Designing an antibody Fv against a DUF2188 domain

A glutamate on a strand, the first of three in a row, was the landmark of this site on the DUF2188 domain-containing protein from a Deltaproteobacteria bacterium. The binder was an antibody Fv made of a heavy and a light variable domain. Every structure and outcome here was computed, so anything said about binding is a prediction with no affinity measurement behind it.

Target sequence: MPEIKARIFEGHKFMWDGKEYPDQEQALKALKAYQEQNFEAKLVEEEGIFHIYTRRLVKEVVVEGKS

Starting design: VH: QVQLPESGPRLVKPSETLSLTCSVSGESINIEDLYWTWIRQHPGKGLEWIGNIYHNGKTDYSPSLKTRLTISIDTSKNQFYLRLNSATAADTAVYYCARGVASFESRSFIHYGMDVWGQGTTVTVSS VL: DIVMTQSPLSLPVTPGEPASISCRSSQSFVKKKKKGLPDWYLQKPGQSPQLLIYLTLLRASGVPDRFSGSGSGTYFTLKISRVEAEDVGVYYCMQSVNRTHTFGQGTKVEIK

Residues were numbered sequentially along each chain, without a standard antibody scheme. Binder residues are labelled heavy or light, and all others belong to the target. The landmark was E45, on the strand running through A41, K42, L43 and V44 to E46, with E47 in the loop beyond. Strand residues R7, F9 and F50 and loop residue E10 also belonged to the site, as did a helical face bearing Q24, E25, L28, L31, K32 and Q35.

The starting design could not be placed on the target with confidence. It served as the initial running best, and a script made each mutant from the running best of the moment.

1. Heavy S103D/light L58S was disfavored by the calculation. The replacements added a negative charge to CDR-H3 and exchanged a hydrophobic side chain in CDR-L2 for a small polar one. Neither parent nor mutant had a reliable pose, so no contacts could explain the result, and the starting design stayed.

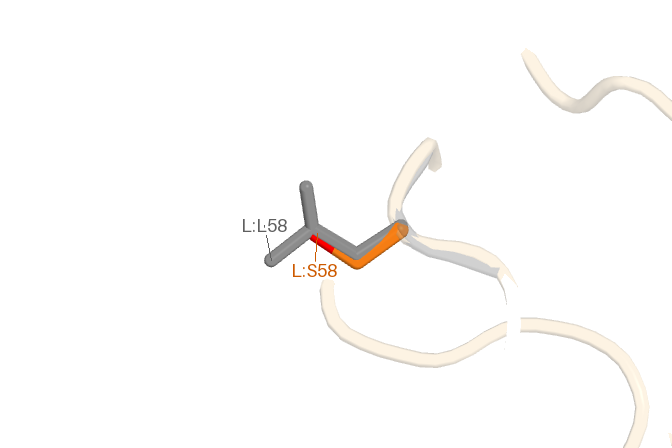
Light L58S, with the old binder laid onto the new pose, is shown with the old side chain gray and the new one orange; target residues are blue in close-ups, but none was near enough to draw here. Only one of the repeated predictions is pictured each time, with dashes for its possible hydrogen bonds; the text goes by what most predictions agree on, which may be fewer bonds.

2. With heavy Y112D/light L55V, the calculation disfavored the mutant. An aromatic ring in CDR-H3 became a short carboxylate, and a CDR-L2 leucine became a smaller valine. Both changes reduced the surface available for burial, but the placement remained too uncertain to say whether that mattered.

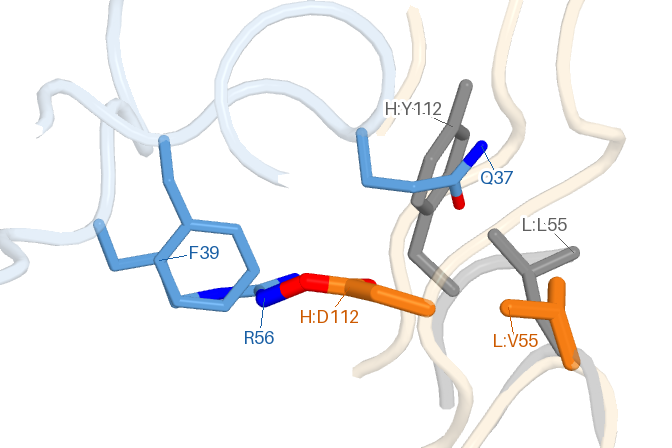
Heavy Y112D/light L55V is shown with target Q37, F39 and R56, the old binder laid onto the new pose.

3. Heavy Y112V/light Y54H was also disfavored. The CDR-H3 tyrosine gave way to a small branched side chain, and a light framework tyrosine to a smaller, more polar ring. No dependable complex emerged, and the two effects could not be separated.

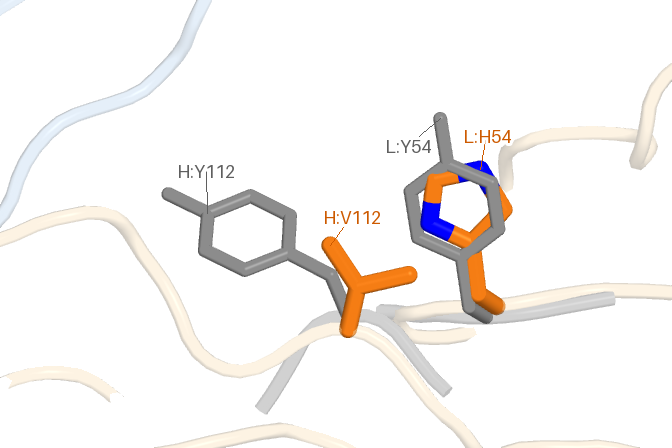
Heavy Y112V/light Y54H is shown with the old binder laid onto the new pose and no target residue within drawing distance.

4. For heavy S108Y/light L57Y, the calculation came out against the mutant. Tyrosine is common in antibody interfaces because it offers both a broad ring and a hydroxyl. Adding it to CDR-H3 and CDR-L2 nevertheless left the Fv without a settled position on the target.

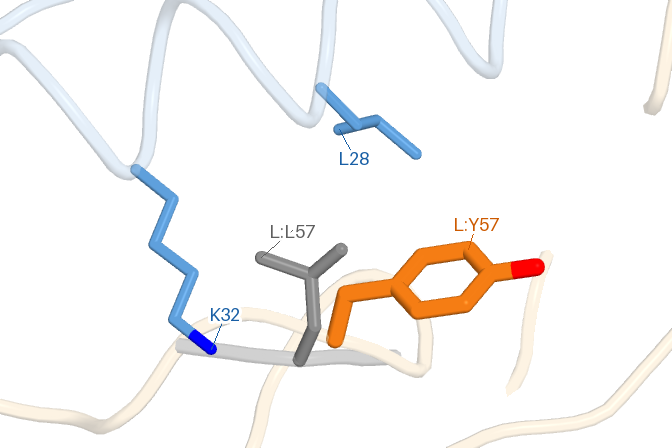
Light L57Y is shown beside target L28 and K32.

5. Heavy D33K/light R59Y was disfavored relative to the starting design. It reversed a charge in CDR-H1 and removed a positive charge from CDR-L2. A lysine might seem suited to a glutamate-rich site, but a charge needs a well-placed partner, and the uncertain pose established none.

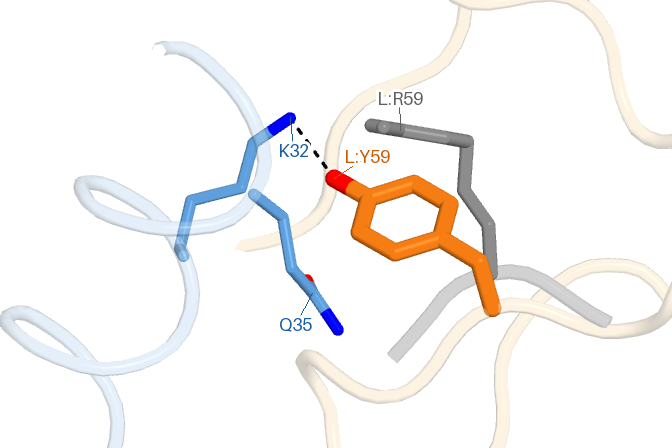
Light R59Y is shown with target K32 and Q35, the old binder laid onto the new pose.

6. Heavy I110V/light L58W came next, and the calculation disfavored it. CDR-H3 lost a methylene group while CDR-L2 gained a bulky indole. The binding mode was still unresolved, so the result could not be traced to either change in size.

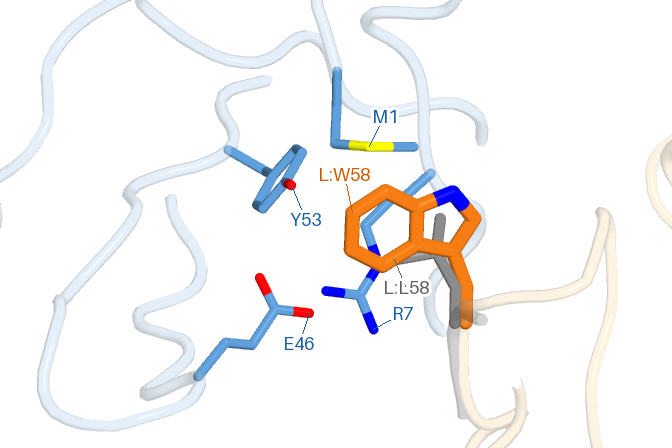
Light L58W is shown with target M1, R7, E46 and Y53, the old binder laid onto the new pose.

7. The pair heavy Y112L/light L57M was disfavored. Leucine kept the CDR-H3 position hydrophobic without its ring or hydroxyl, and methionine made the CDR-L2 side chain more flexible. Again there were no trustworthy contacts to interpret.

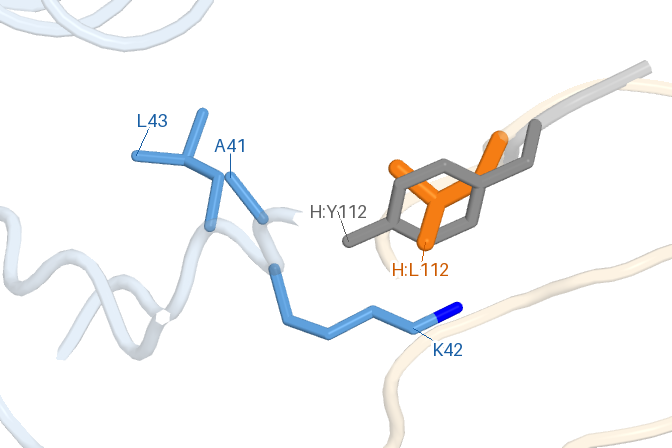
Heavy Y112L is shown beside target A41, K42 and L43.

8. Heavy I110V/light L55V was disfavored by the calculation as well. These mild truncations in CDR-H3 and CDR-L2 had each appeared earlier with a different partner. Together they gave no credible pose, and the starting design remained the running best.

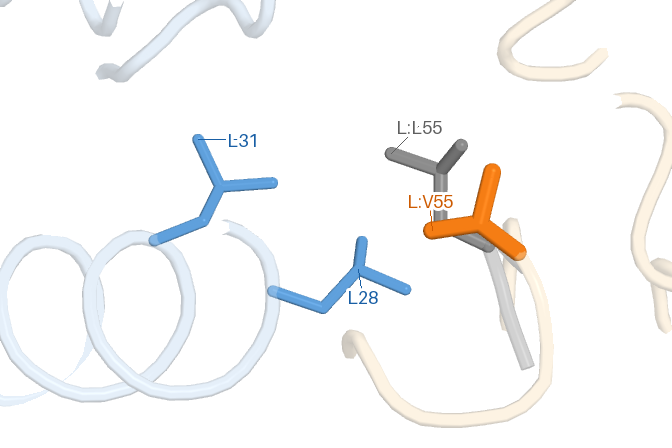
Light L55V is shown beside target L28 and L31.

9. Heavy E105S/R107T was strongly favored by the calculation and became the running best. Two long, charged CDR-H3 side chains became short hydroxyl-bearing ones, and a confident pose appeared. Heavy S105 hydrogen-bonded to the backbone of E45 and lay against E46, while heavy T107 rested on E47 and hydrogen-bonded to its backbone. The old glutamate may have been repelled by this acidic stretch. The arginine had the complementary charge, but a short side chain may have approached the backbone more easily. Since the replacements came together, neither could be credited alone.

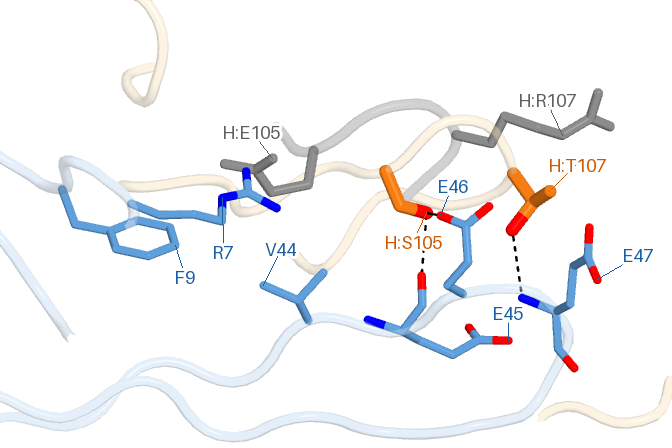
Heavy E105S/R107T is shown with target R7, F9, V44, E45, E46 and E47.

10. Heavy D33S/light L37Y was strongly disfavored and was dropped. In CDR-H1, heavy S33 kept the aspartate's hydrogen bond to the E10 backbone but lost its contact with F9. In CDR-L1, light Y37 touched Q24 and L28, as the leucine had. CDR-H3 also suffered: the heavy F104 backbone lost its hydrogen bond to R7, heavy S106 lost its bond to E46, and heavy T107 no longer leaned on E47. One or both replacements may have shifted how the whole Fv sat.

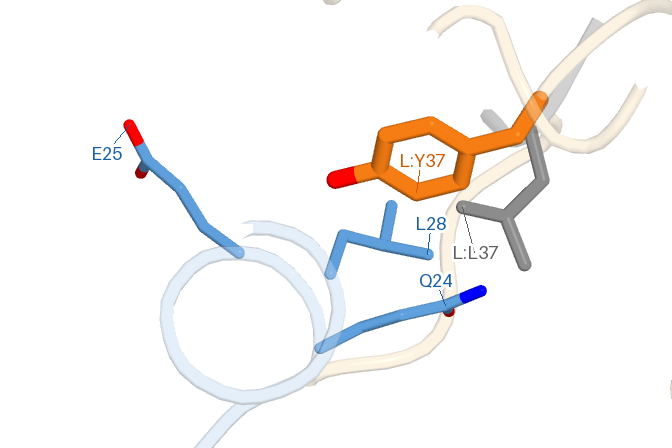
Light L37Y is shown beside target Q24, E25 and L28.

11. The single replacement heavy Y112H was favored by a large margin and was carried forward. Like the tyrosine, the histidine lay against K42 and L43 and hydrogen-bonded to the L43 backbone, so its own contacts did not explain the gain. The differences lay elsewhere. Heavy I110 reached F50, light L58 reached Q35, and the backbone of light L57 formed a hydrogen bond to K32. Meanwhile, light K35 lost its packing with Q24 and light Y54 its hydrogen bond to Q35. The smaller ring plausibly let both chains settle into a better fit.

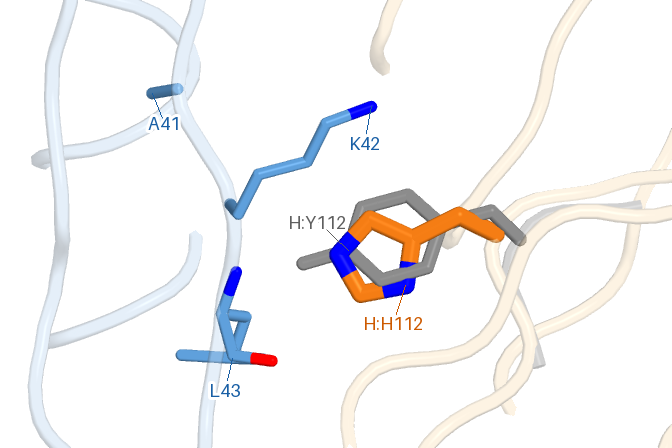
Heavy Y112H is shown beside target A41, K42 and L43.

12. Light K34R was neither favored nor disfavored to any clear degree, and the running best was unchanged. The CDR-L1 lysine had made no consistent contact, whereas the arginine formed a salt bridge with E45. Exposed ion pairs often gain little because both partners must give up water and mobility, which may have been the case here.

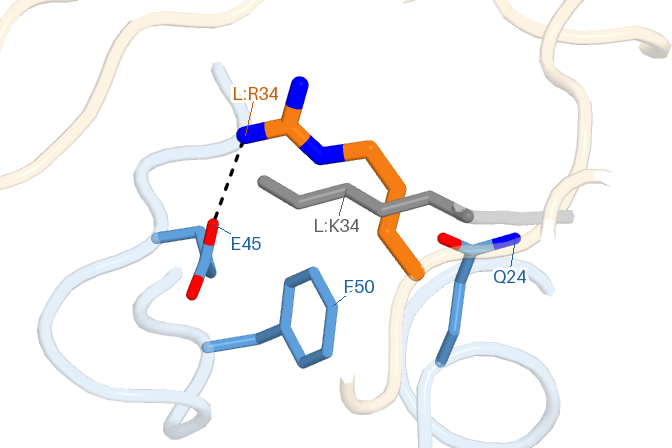
Light K34R is shown with target Q24, E45 and F50.

13. Heavy F104L/H112R was heavily disfavored by the calculation. Heavy L104 kept the backbone hydrogen bond to R7, which needed no particular side chain. Heavy R112 formed a salt bridge with E10, but it brought positive charge close to K42, which it still touched, and gave up both the packing and the hydrogen bond at L43. E10 lost its salt bridge with heavy R99 and its backbone bond with heavy D33, and heavy S103 came away from F9. The arginine seemed to have displaced existing partners of E10, although a cost from losing the phenylalanine ring could not be excluded.

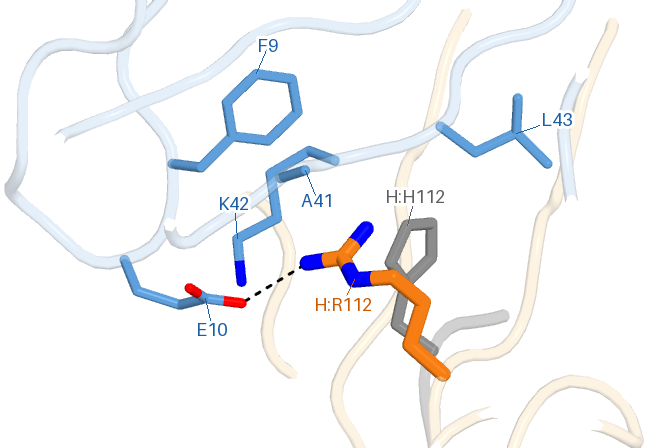
Heavy H112R is shown with target F9, E10, A41, K42 and L43.

14. For heavy S108G/H112Y, the calculation disfavored the mutant by a wide margin. Heavy S108 had hydrogen-bonded to E45, which glycine only grazed. The restored tyrosine kept the contact with K42 and the bond to the L43 backbone but no longer packed against L43, and light L57 lost both its packing and its backbone bond with K32. This agreed with the earlier preference for histidine, though the missing hydroxyl and a more flexible loop could also have contributed.

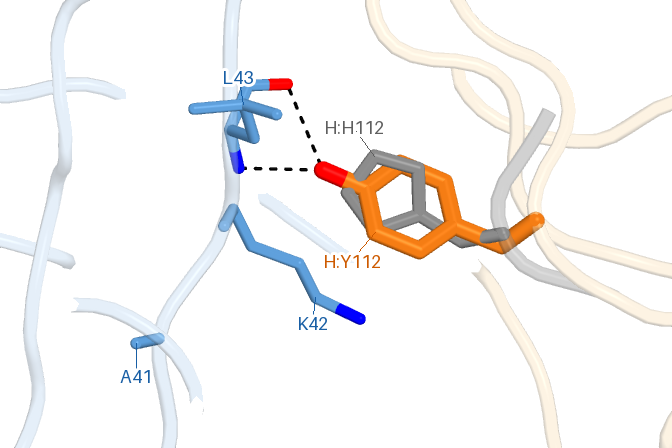
Heavy H112Y is shown beside target A41, K42 and L43.

15. Light R59N left the calculation essentially indifferent and was not kept. In CDR-L2, the arginine had placed its positive charge near K32. Asparagine hydrogen-bonded to that lysine instead and kept the backbone bond to Q35. However, heavy D33 now lay close to the like-charged E10, so relief in one place may have been offset by repulsion in another.

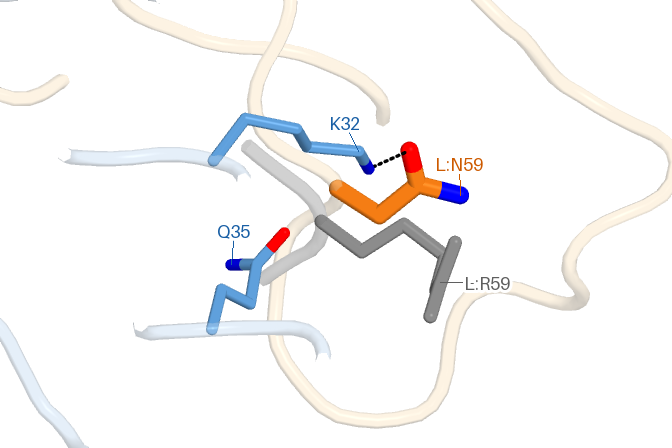
Light R59N is shown beside target K32 and Q35.

16. Light K34R/L58M was favored by the calculation and became the running best. Light R34 again formed the salt bridge with E45 that the lysine had lacked. Light M58 nestled against L31, K32 and Q35, the same helical residues the leucine had touched. Because light K34R alone had made little difference, the gain probably came from the methionine or from the combination. A flexible, unbranched side chain may have followed the helix surface better, but the contacts did not show this.

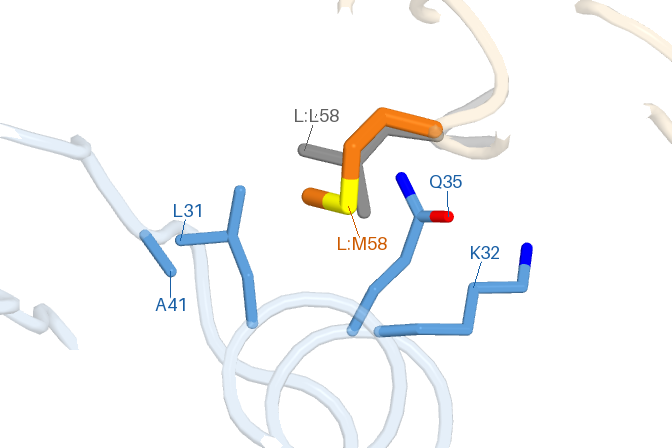
Light L58M is shown with target L31, K32, Q35 and A41.

17. Heavy T107S/H112F was disfavored, and the running best stood. Heavy S107 kept the hydrogen bond to the E47 backbone but, lacking threonine's methyl group, lost the packing against that residue. Heavy F112 still covered K42 and L43, but its ring had no polar atom to bond to the L43 backbone. A new hydrogen bond from heavy S105 to E46 apparently did not compensate, and either replacement could have caused the decline.

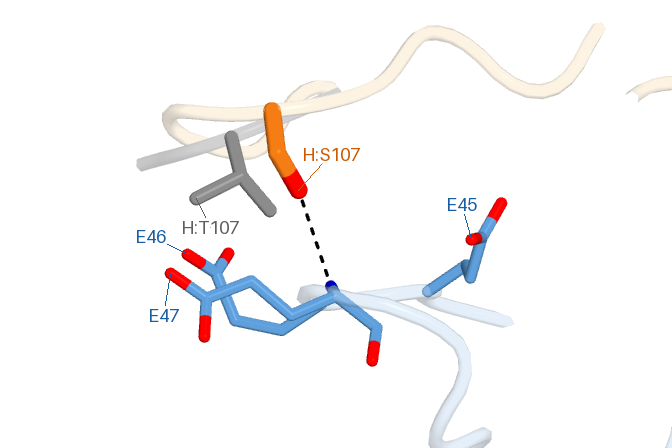
Heavy T107S is shown beside target E45, E46 and E47.

The best design overall was mutant 16, which carried heavy E105S/R107T/Y112H and light K34R/L58M. The calculation favored it strongly over the start and gave it a confident interface.

Final design: VH: QVQLPESGPRLVKPSETLSLTCSVSGESINIEDLYWTWIRQHPGKGLEWIGNIYHNGKTDYSPSLKTRLTISIDTSKNQFYLRLNSATAADTAVYYCARGVASFSSTSFIHHGMDVWGQGTTVTVSS VL: DIVMTQSPLSLPVTPGEPASISCRSSQSFVKKKRKGLPDWYLQKPGQSPQLLIYLTLMRASGVPDRFSGSGSGTYFTLKISRVEAEDVGVYYCMQSVNRTHTFGQGTKVEIK

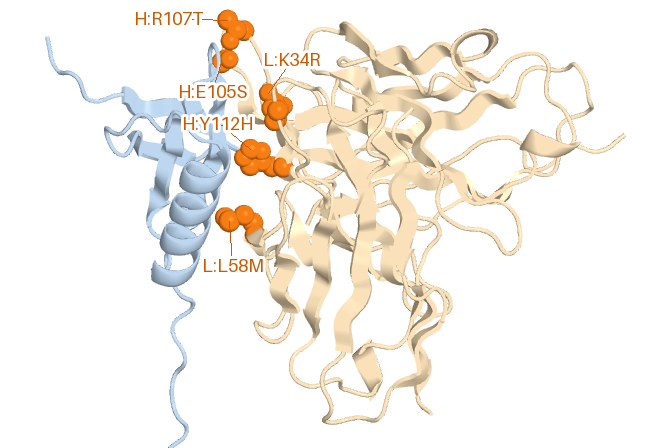
The whole final complex is shown with the target pale blue, the binder pale orange and the side chains that differ from the start as orange spheres.

Taken together, the predictions favored a CDR-H3 that followed the target from K42 to E47 and hydrogen-bonded to its backbone. At the acidic end, they favored short hydroxyl-bearing side chains: serine at heavy 105 and threonine at heavy 107, with heavy S106 and S108 bonding to E46 and E45. At the other end, the clearest single preference was histidine at heavy 112, a compact ring able both to cover K42 and L43 and to bond to the backbone. Between them, heavy I110 supplied hydrophobic contact with L43, V44, E45 and F50. Heavy D33, R99, V101 and S103 held the F9 and E10 region, and the backbone of heavy F104 engaged R7.

On the helix, the favored design used aliphatic side chains: light L37 against Q24 and L28, light L57 against L28 and K32, and light M58 against L31, K32 and Q35. Light R34 paired with E45, although it was favored only alongside the methionine.

The predictions argued against long, charged side chains at heavy 105 and 107 together, and against tyrosine at heavy 112. Mutants with arginine or phenylalanine there, or that trimmed heavy D33, T107 or S108, were also disfavored, though each carried a second replacement. Adding a salt bridge or removing a like-charge pair was not enough alone, and the favored design still had heavy D115 near E10 and light R59 near K32. What the calculation appeared to reward was close fit and hydrogen bonding along the strand, with the light chain seated on the helix.